User: What surface does this minibinder cover on its target, a YheU family protein from a Gammaproteobacteria bacterium?
Target: MKIPWQSLSDSALSGLVQEFVTREGTEYGLQEVPLEAKASQVLDQLRSGEVEIVYDEKTQTTSLSIIEP
Starting binder: SNHSPLSFDNYSSEEERYALALLLSLIPEFKKNRTPAAYRRSLRLGRMYVEDLLPDYSEEEQEEMLDGFRDRLDEAAAQ

Computed backbone of the complex, before any changes:
């Protein structure tokens, strides 16, 4: 299921993106780009149309999917 | 007392299904760390999703959906 990010307020979208970057940071376990910078990068990718939000009913999870040109 | 279960069978519009999907996605995230702070964050974010995606819902309709969501979070908090 593709979820339109445009339907979310800035506050809700920011909350959703924070969930994504926190999940990713935990998985890597290494010191990397600060979480705030990762969140800003994801927001830019959403707004530029590079990624979209996808919900998987089987796993009950949201993820980012790359949009092919 | 009687509210619709948080299920795709009970919601038919695209916006309702988007809100439901985002609400359901908060449950496995909460299960990773079941703290009072995570519980409150999940409720706050869930309310933002419903308010944003279902602006034409009455307060009663929003609270019914959010009550179904809270029931799922409470269930997860118990174990």
């Amino acid at each position: 299921m593709k979820i339109p990010w445009q339907s979310l307020s800035d506050s809700a979208l920011s909350g959703l993106v924070q969930e994504f970057v926190t999940r990713e940071g935990t998985e890597y376990g290494l010191q990397e780009v600060p979480l705030e910078a990762k969140a800003s990068q994801v927001l830019d990718q959403l707004r530029s149309g590079e990624v979209e939000i996808v919900y998987d009913e089987k796993t009950q999870t949201t993820s980012l999917s790359i949009i092919e040109p | 007392s009687n509210h619709s279960p948080l299920s795709f069978d009970n919601y038919s519009s695209e916006e309702e299904r988007y809100a439901l999907a985002l609400l359901l996605s908060l449950i496995p995230e909460f299960k990773k760390n079941r703290t009072p702070a995570a519980y409150r964050r999940s409720l706050r974010l869930g309310r933002m999703y419903v308010e944003d995606l279902l602006p034409d819902y009455s307060e009663e309709e929003q609270e019914e959906m959010l009550d179904g969501f809270r029931d799922r979070l409470d269930e997860a908090a118990a174990q």

Reply: It covers the target's N-terminal stretch from M1, the helix that follows, and a strand region around Y55 and T61, mainly using its own first two helices. All structures and binding changes here are computed from modelled interfaces, not measured.

User: In the first trial, might D52Y be expected to bind more poorly?

Reply: Yes, far poorer binding is predicted. D52, on binder helix 2, rests against target L8 and S9 and hydrogen-bonds to the backbone and side chain of S9. Tyrosine loses those bonds and lies against target S11 and A12, probably too bulky for this spot. The starting sequence remains the working design.

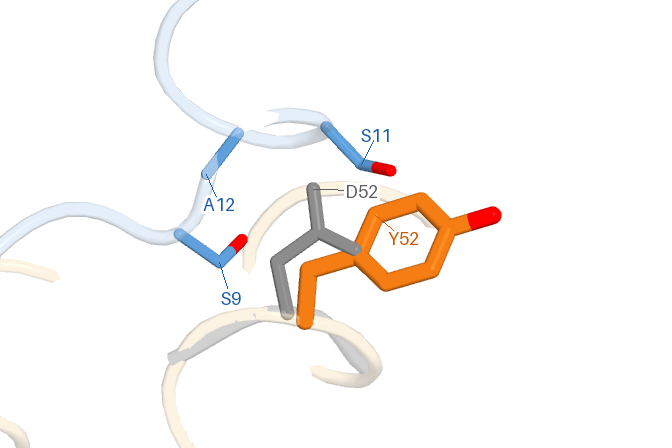
D52Y near target S9, S11 and A12, with the old binder laid onto the new pose, the old side chain gray, the new one orange and target residues blue. Each close-up shows one of several predicted models, with close polar atoms joined by dashes; the description keeps to bonds found in a majority of the models.

User: Hypothetically, would A21R with S25N make binding worse or better?

Reply: Far worse, by prediction. On binder helix 1, A21 sits against target Y55, and S25 against Y55 and T61. The variant cannot be placed reliably, so its contacts are unknown. Larger side chains may crowd this face, but neither replacement is tested alone.

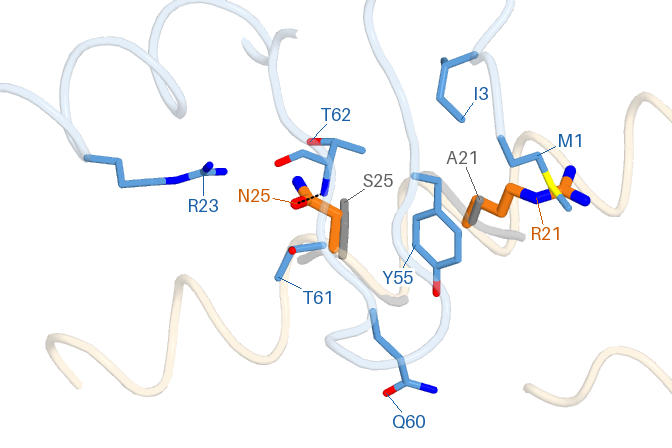
A21R and S25N with target M1, R23, Y55, T61 and T62.

User: Claim: P28A with E29R beats the working design. Agree or disagree?

Reply: Disagree; predicted binding is about equal, so neither is kept. Alanine, like the proline on binder helix 1, only grazes target Q60 and T61. Binder E29 pairs with target R23 but lies near the like-charged E19. Arginine trades that arrangement for hydrogen bonds to target T22 and the E19 backbone.

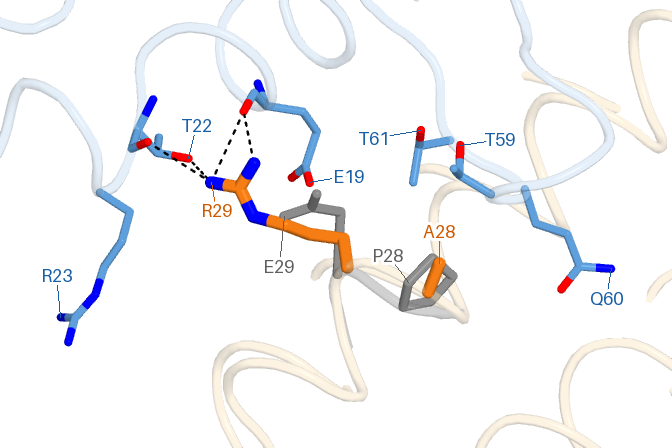
P28A and E29R with target E19, T22, R23, Q60 and T61.

User: Might P28T with E29R be expected to weaken binding?

Reply: No; it should bind better, and it becomes the working design. Binder T28 hydrogen-bonds to the backbone of target Q60, which proline only brushes, and R29 now also forms a salt bridge with target E19. Only position 28 differs from the previous trial, so threonine appears to make the difference.

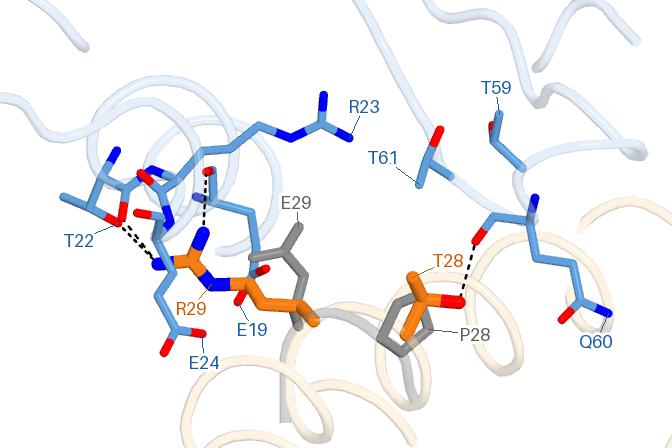
P28T and E29R with target E19, T22, R23 and Q60.

User: Would L53F make it worse or better?

Reply: Better, according to the prediction, so it is carried forward. Leucine on binder helix 2 contacts target S7 and L8. Phenylalanine keeps both and reaches P4, suggesting that the larger ring covers this partly nonpolar patch more fully.

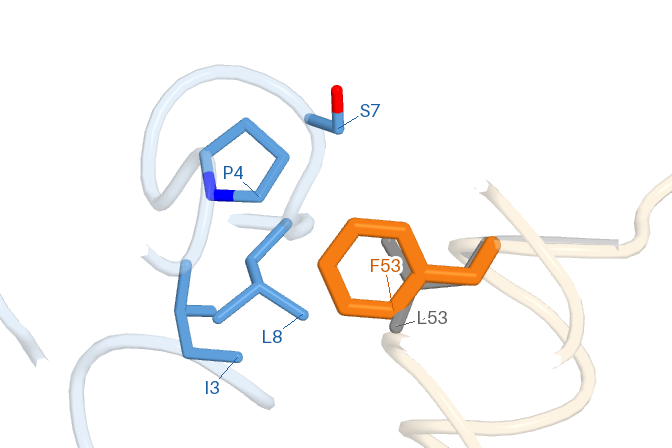
L53F with target I3, P4, S7 and L8.

User: Claim: M48S with D52N improves on the working design. Agree?

Reply: Disagree; it is predicted to bind worse. Binder M48 lies across target S11 and A12, whereas serine hardly reaches A12. N52 bonds to the backbone of target S7 and S9 but loses aspartate's charge and its bond to the S9 side chain. Either replacement could contribute.

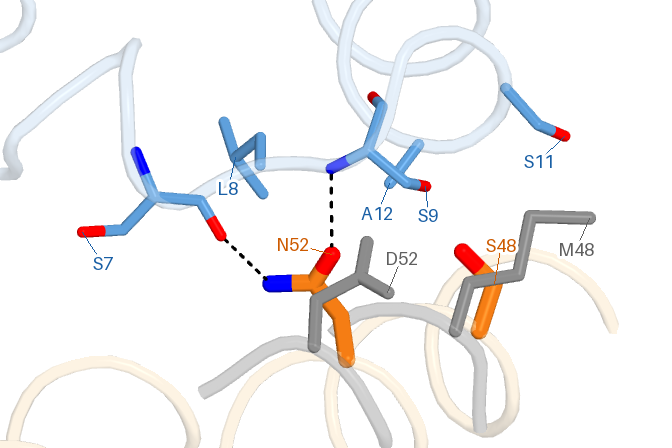
M48S and D52N with target S7, L8, S9, S11 and A12.

User: Should P36A with Y49I bind more poorly?

Reply: No; binding should be similar, and the working design stays. Position 36 on binder helix 2 has no lasting target contact either way. Binder Y49 rests on target A12 and L16, while isoleucine only skims L8 and L16, so the ring seems dispensable.

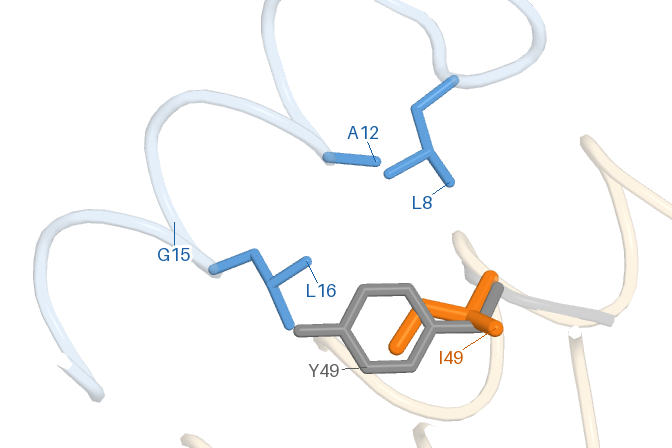
Y49I with target L8, A12, G15 and L16.

User: Would N33S with D52Y hurt or help?

Reply: It is predicted to hurt badly. Binder N33 is a loop residue with no stable target contact, while D52 grips target S9. No dependable pose emerges for the variant. D52Y is the likely cause, given its large predicted loss alone.

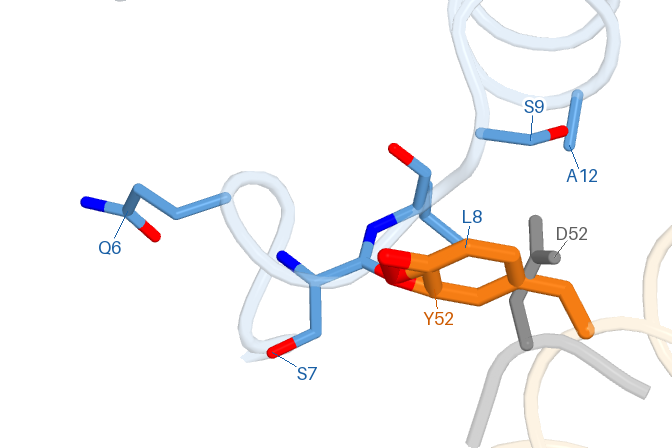
D52Y with target S7, L8, S9 and A12.

User: Claim: F8L with D52L is an improvement. Agree?

Reply: Disagree; far worse binding is expected, and the pose is again uncertain. F8, in a binder loop, contacts target M1 and Y55. Leucine is smaller there, and at binder position 52 it cannot make aspartate's side-chain hydrogen bonds. The effects cannot be separated.

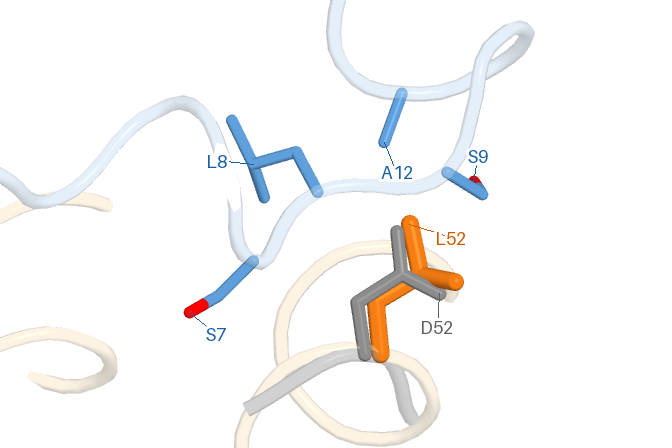
D52L near target S7, L8, S9 and A12, with the variant laid onto the earlier design's pose.

User: Might N33D with G68S lower affinity?

Reply: No; predicted affinity is much the same, so neither is adopted. Binder positions 33, in a loop, and 68, on helix 3, make no persistent target contact before or after.

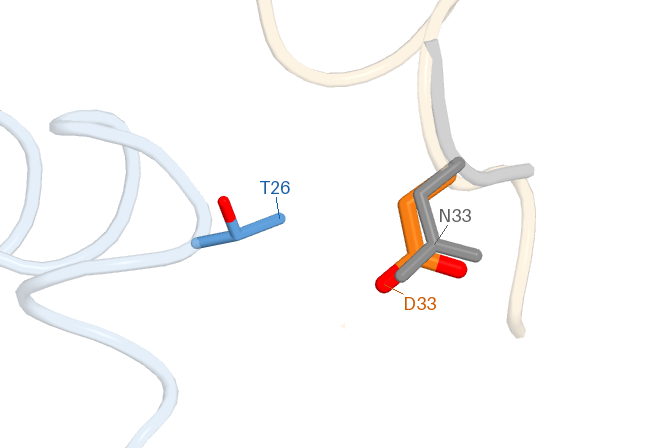
N33D with target T26.

User: Would K32R be worse or better?

Reply: Neither, in the prediction, so lysine stays. This position on binder helix 1 keeps its positive charge, and neither side chain settles against the target.

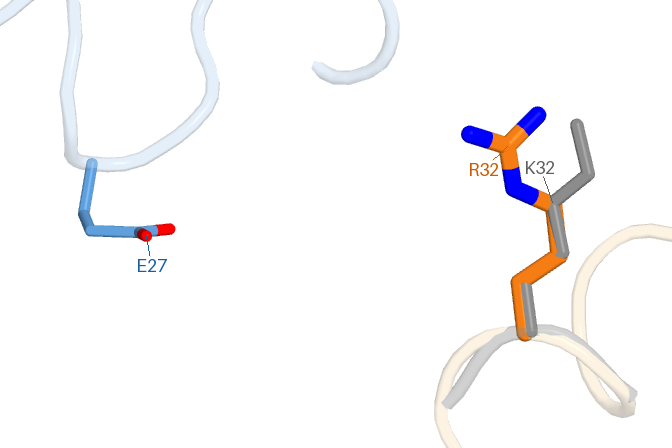
K32R with target E27.

User: Claim: A21V with L24W binds better. Agree?

Reply: Disagree; it is expected to bind worse. A21 and L24, on binder helix 1, both rest on target Y55. Valine adds contact with target M1, but tryptophan only brushes Y55 and Q60, and binder F8 loses M1 and Y55. The added bulk may displace F8.

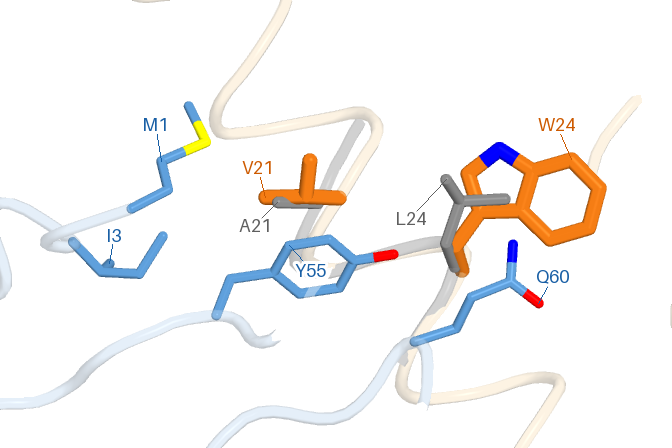
A21V and L24W with target M1, I3, Y55 and Q60.

User: Might L22I with R41H bind more poorly?

Reply: Yes, far more poorly in the model. Isoleucine on binder helix 1 keeps leucine's contact with target I3. R41, on binder helix 2, forms a salt bridge with target E19 and bonds to the G15 backbone; the shorter, mostly neutral histidine does neither. Binder S25 also loses its bonds to target T62. R41H looks the likelier cause, but is not isolated.

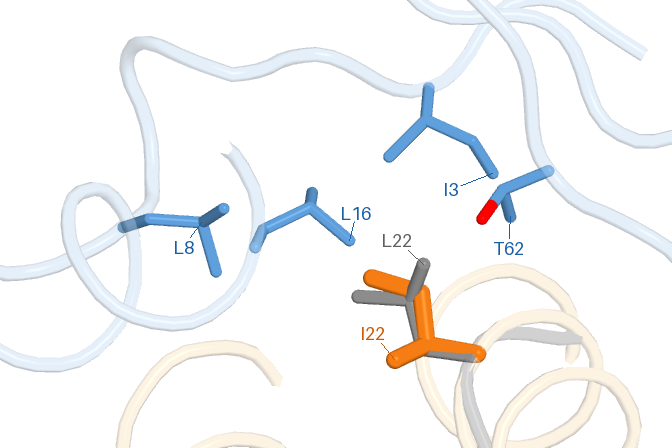
L22I with target I3, L8, L16 and T62.

User: Would R17K with M48A weaken or strengthen binding?

Reply: Neither, as predicted, and the working design is unchanged. Lysine on binder helix 1 loosens arginine's contact with target M1, and alanine gives up most of methionine's contact with target S11 and A12. Those contacts seem to matter little, which points toward D52N in the earlier M48S pairing.

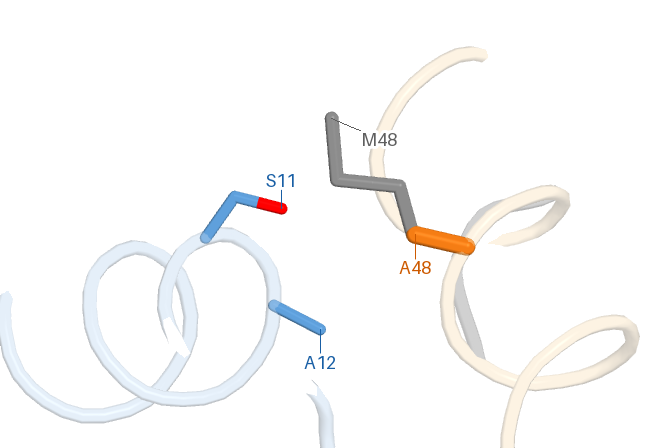
M48A with target S11 and A12.

User: Claim: R17Y with F53I is the better binder. Agree?

Reply: Disagree; predicted binding is worse. Binder Y17 touches target M1 as arginine does. Isoleucine at binder position 53 keeps target S7 and L8 but loses P4. That fits a preference for phenylalanine, although R17Y may contribute.

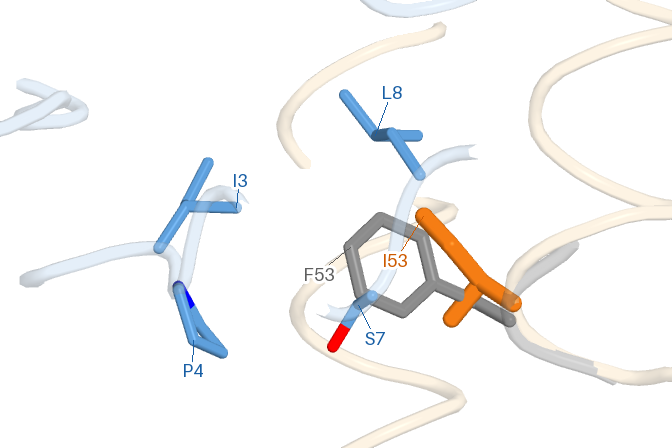
F53I with target I3, P4, S7 and L8.

User: Should L22E with R41M reduce binding?

Reply: Yes, a large drop is predicted. Binder L22 contacts target I3, while glutamate makes only glancing contact and puts a charge beside the nonpolar target residues I3, L16 and I53. Methionine loses binder R41's bonds to target G15 and E19. Both changes are plausibly costly.

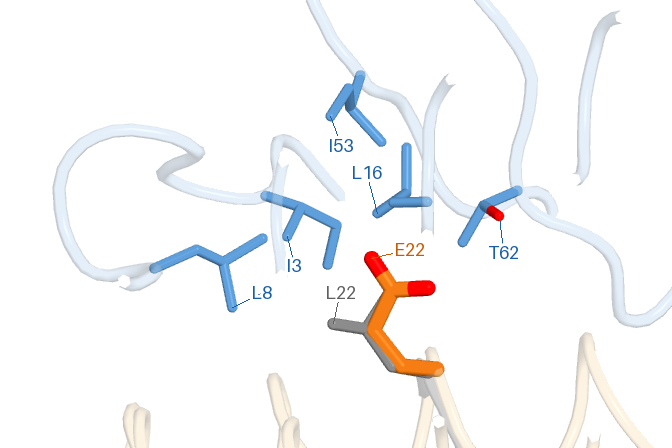
L22E with target I3, L8, L16, I53 and T62.

User: Would S7T with R29D make binding worse or better?

Reply: Better, by prediction, and this becomes the working design. Binder loop position 7 has no lasting target contact either way. Binder R29 bonds to target E19 and T22 but sits near the positive R23; aspartate pairs with R23 instead, despite the nearby negative E19. Binder S25 gains a hydrogen bond to R23, and binder L26 settles against E19. This rearrangement may explain the gain, though S7T cannot be excluded.

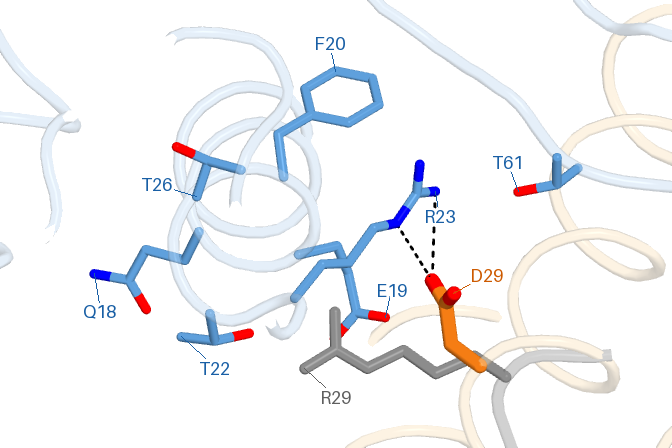
R29D with target E19, T22, R23 and T61.

User: Claim: R17K with L26E binds better. Agree?

Reply: Disagree; it should bind far worse. Binder K17 still touches target M1. L26, on binder helix 1, lies against target E19, but glutamate loses that contact, and binder S25 loses its bond to target R23. Since R17K is tolerated in an earlier pairing, repulsion between the glutamates is the likelier explanation.

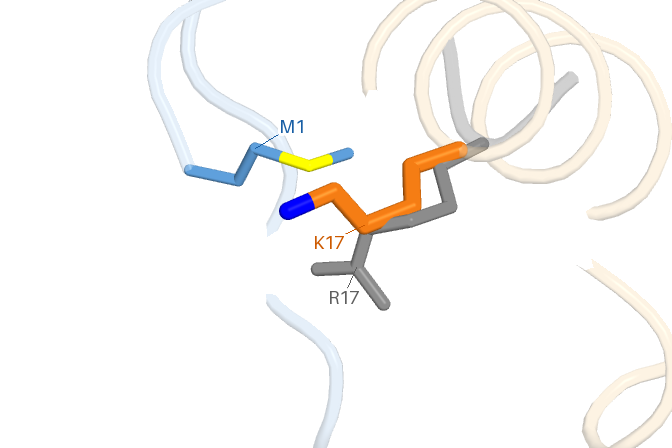
R17K with target M1.

User: Might R17E with A21I be expected to bind more poorly?

Reply: Yes, much poorer binding is predicted, so neither is kept. Binder E17 still meets target M1, and I21 extends alanine's contact with target Y55 to M1 and I3. However, binder F8 loses M1 and Y55, and binder L24 loses Y55. Crowding would fit the A21V pairing, but the charge reversal could also matter.

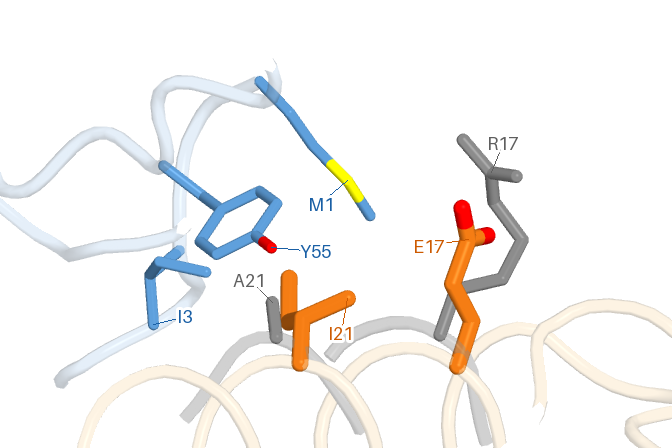
R17E and A21I with target M1, I3 and Y55.

User: Which design is best overall?

Reply: The one carrying S7T, P28T, E29D and L53F relative to the start. It is predicted to bind far better than the starting binder, with a confidently modelled interface.
Final binder: SNHSPLTFDNYSSEEERYALALLLSLITDFKKNRTPAAYRRSLRLGRMYVEDFLPDYSEEEQEEMLDGFRDRLDEAAAQ

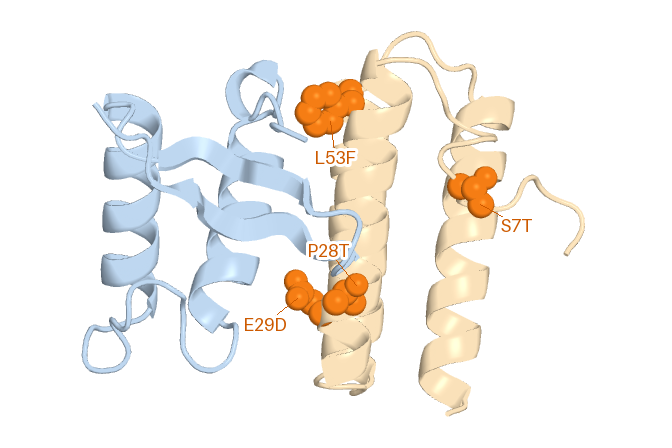
The whole final complex, with the target pale blue, the binder pale orange and side chains that differ from the start as orange spheres.

User: What does this target want from a binder?

Reply: On binder helix 2, the predictions favor aspartate at 52 to hydrogen-bond with target S9, and phenylalanine at 53 to cover target P4, S7 and L8. Arginine at 41, pairing with target E19, also looks valuable, though it is only replaced alongside position 22.

On binder helix 1, they favor threonine at 28 for the target Q60 backbone, and probably aspartate at 29 for target R23. They also support small residues at binder positions 21 and 25 and leucines at 22 and 26, leaving room for binder F8 and L24 against target Y55, though this evidence comes from paired replacements. Binder positions 32, 33, 36, 48, 49 and 68 appear more forgiving.

The predictions argue against tyrosine or other losses of aspartate at binder position 52, extra bulk beside target Y55, and glutamate at binder positions 22 or 26.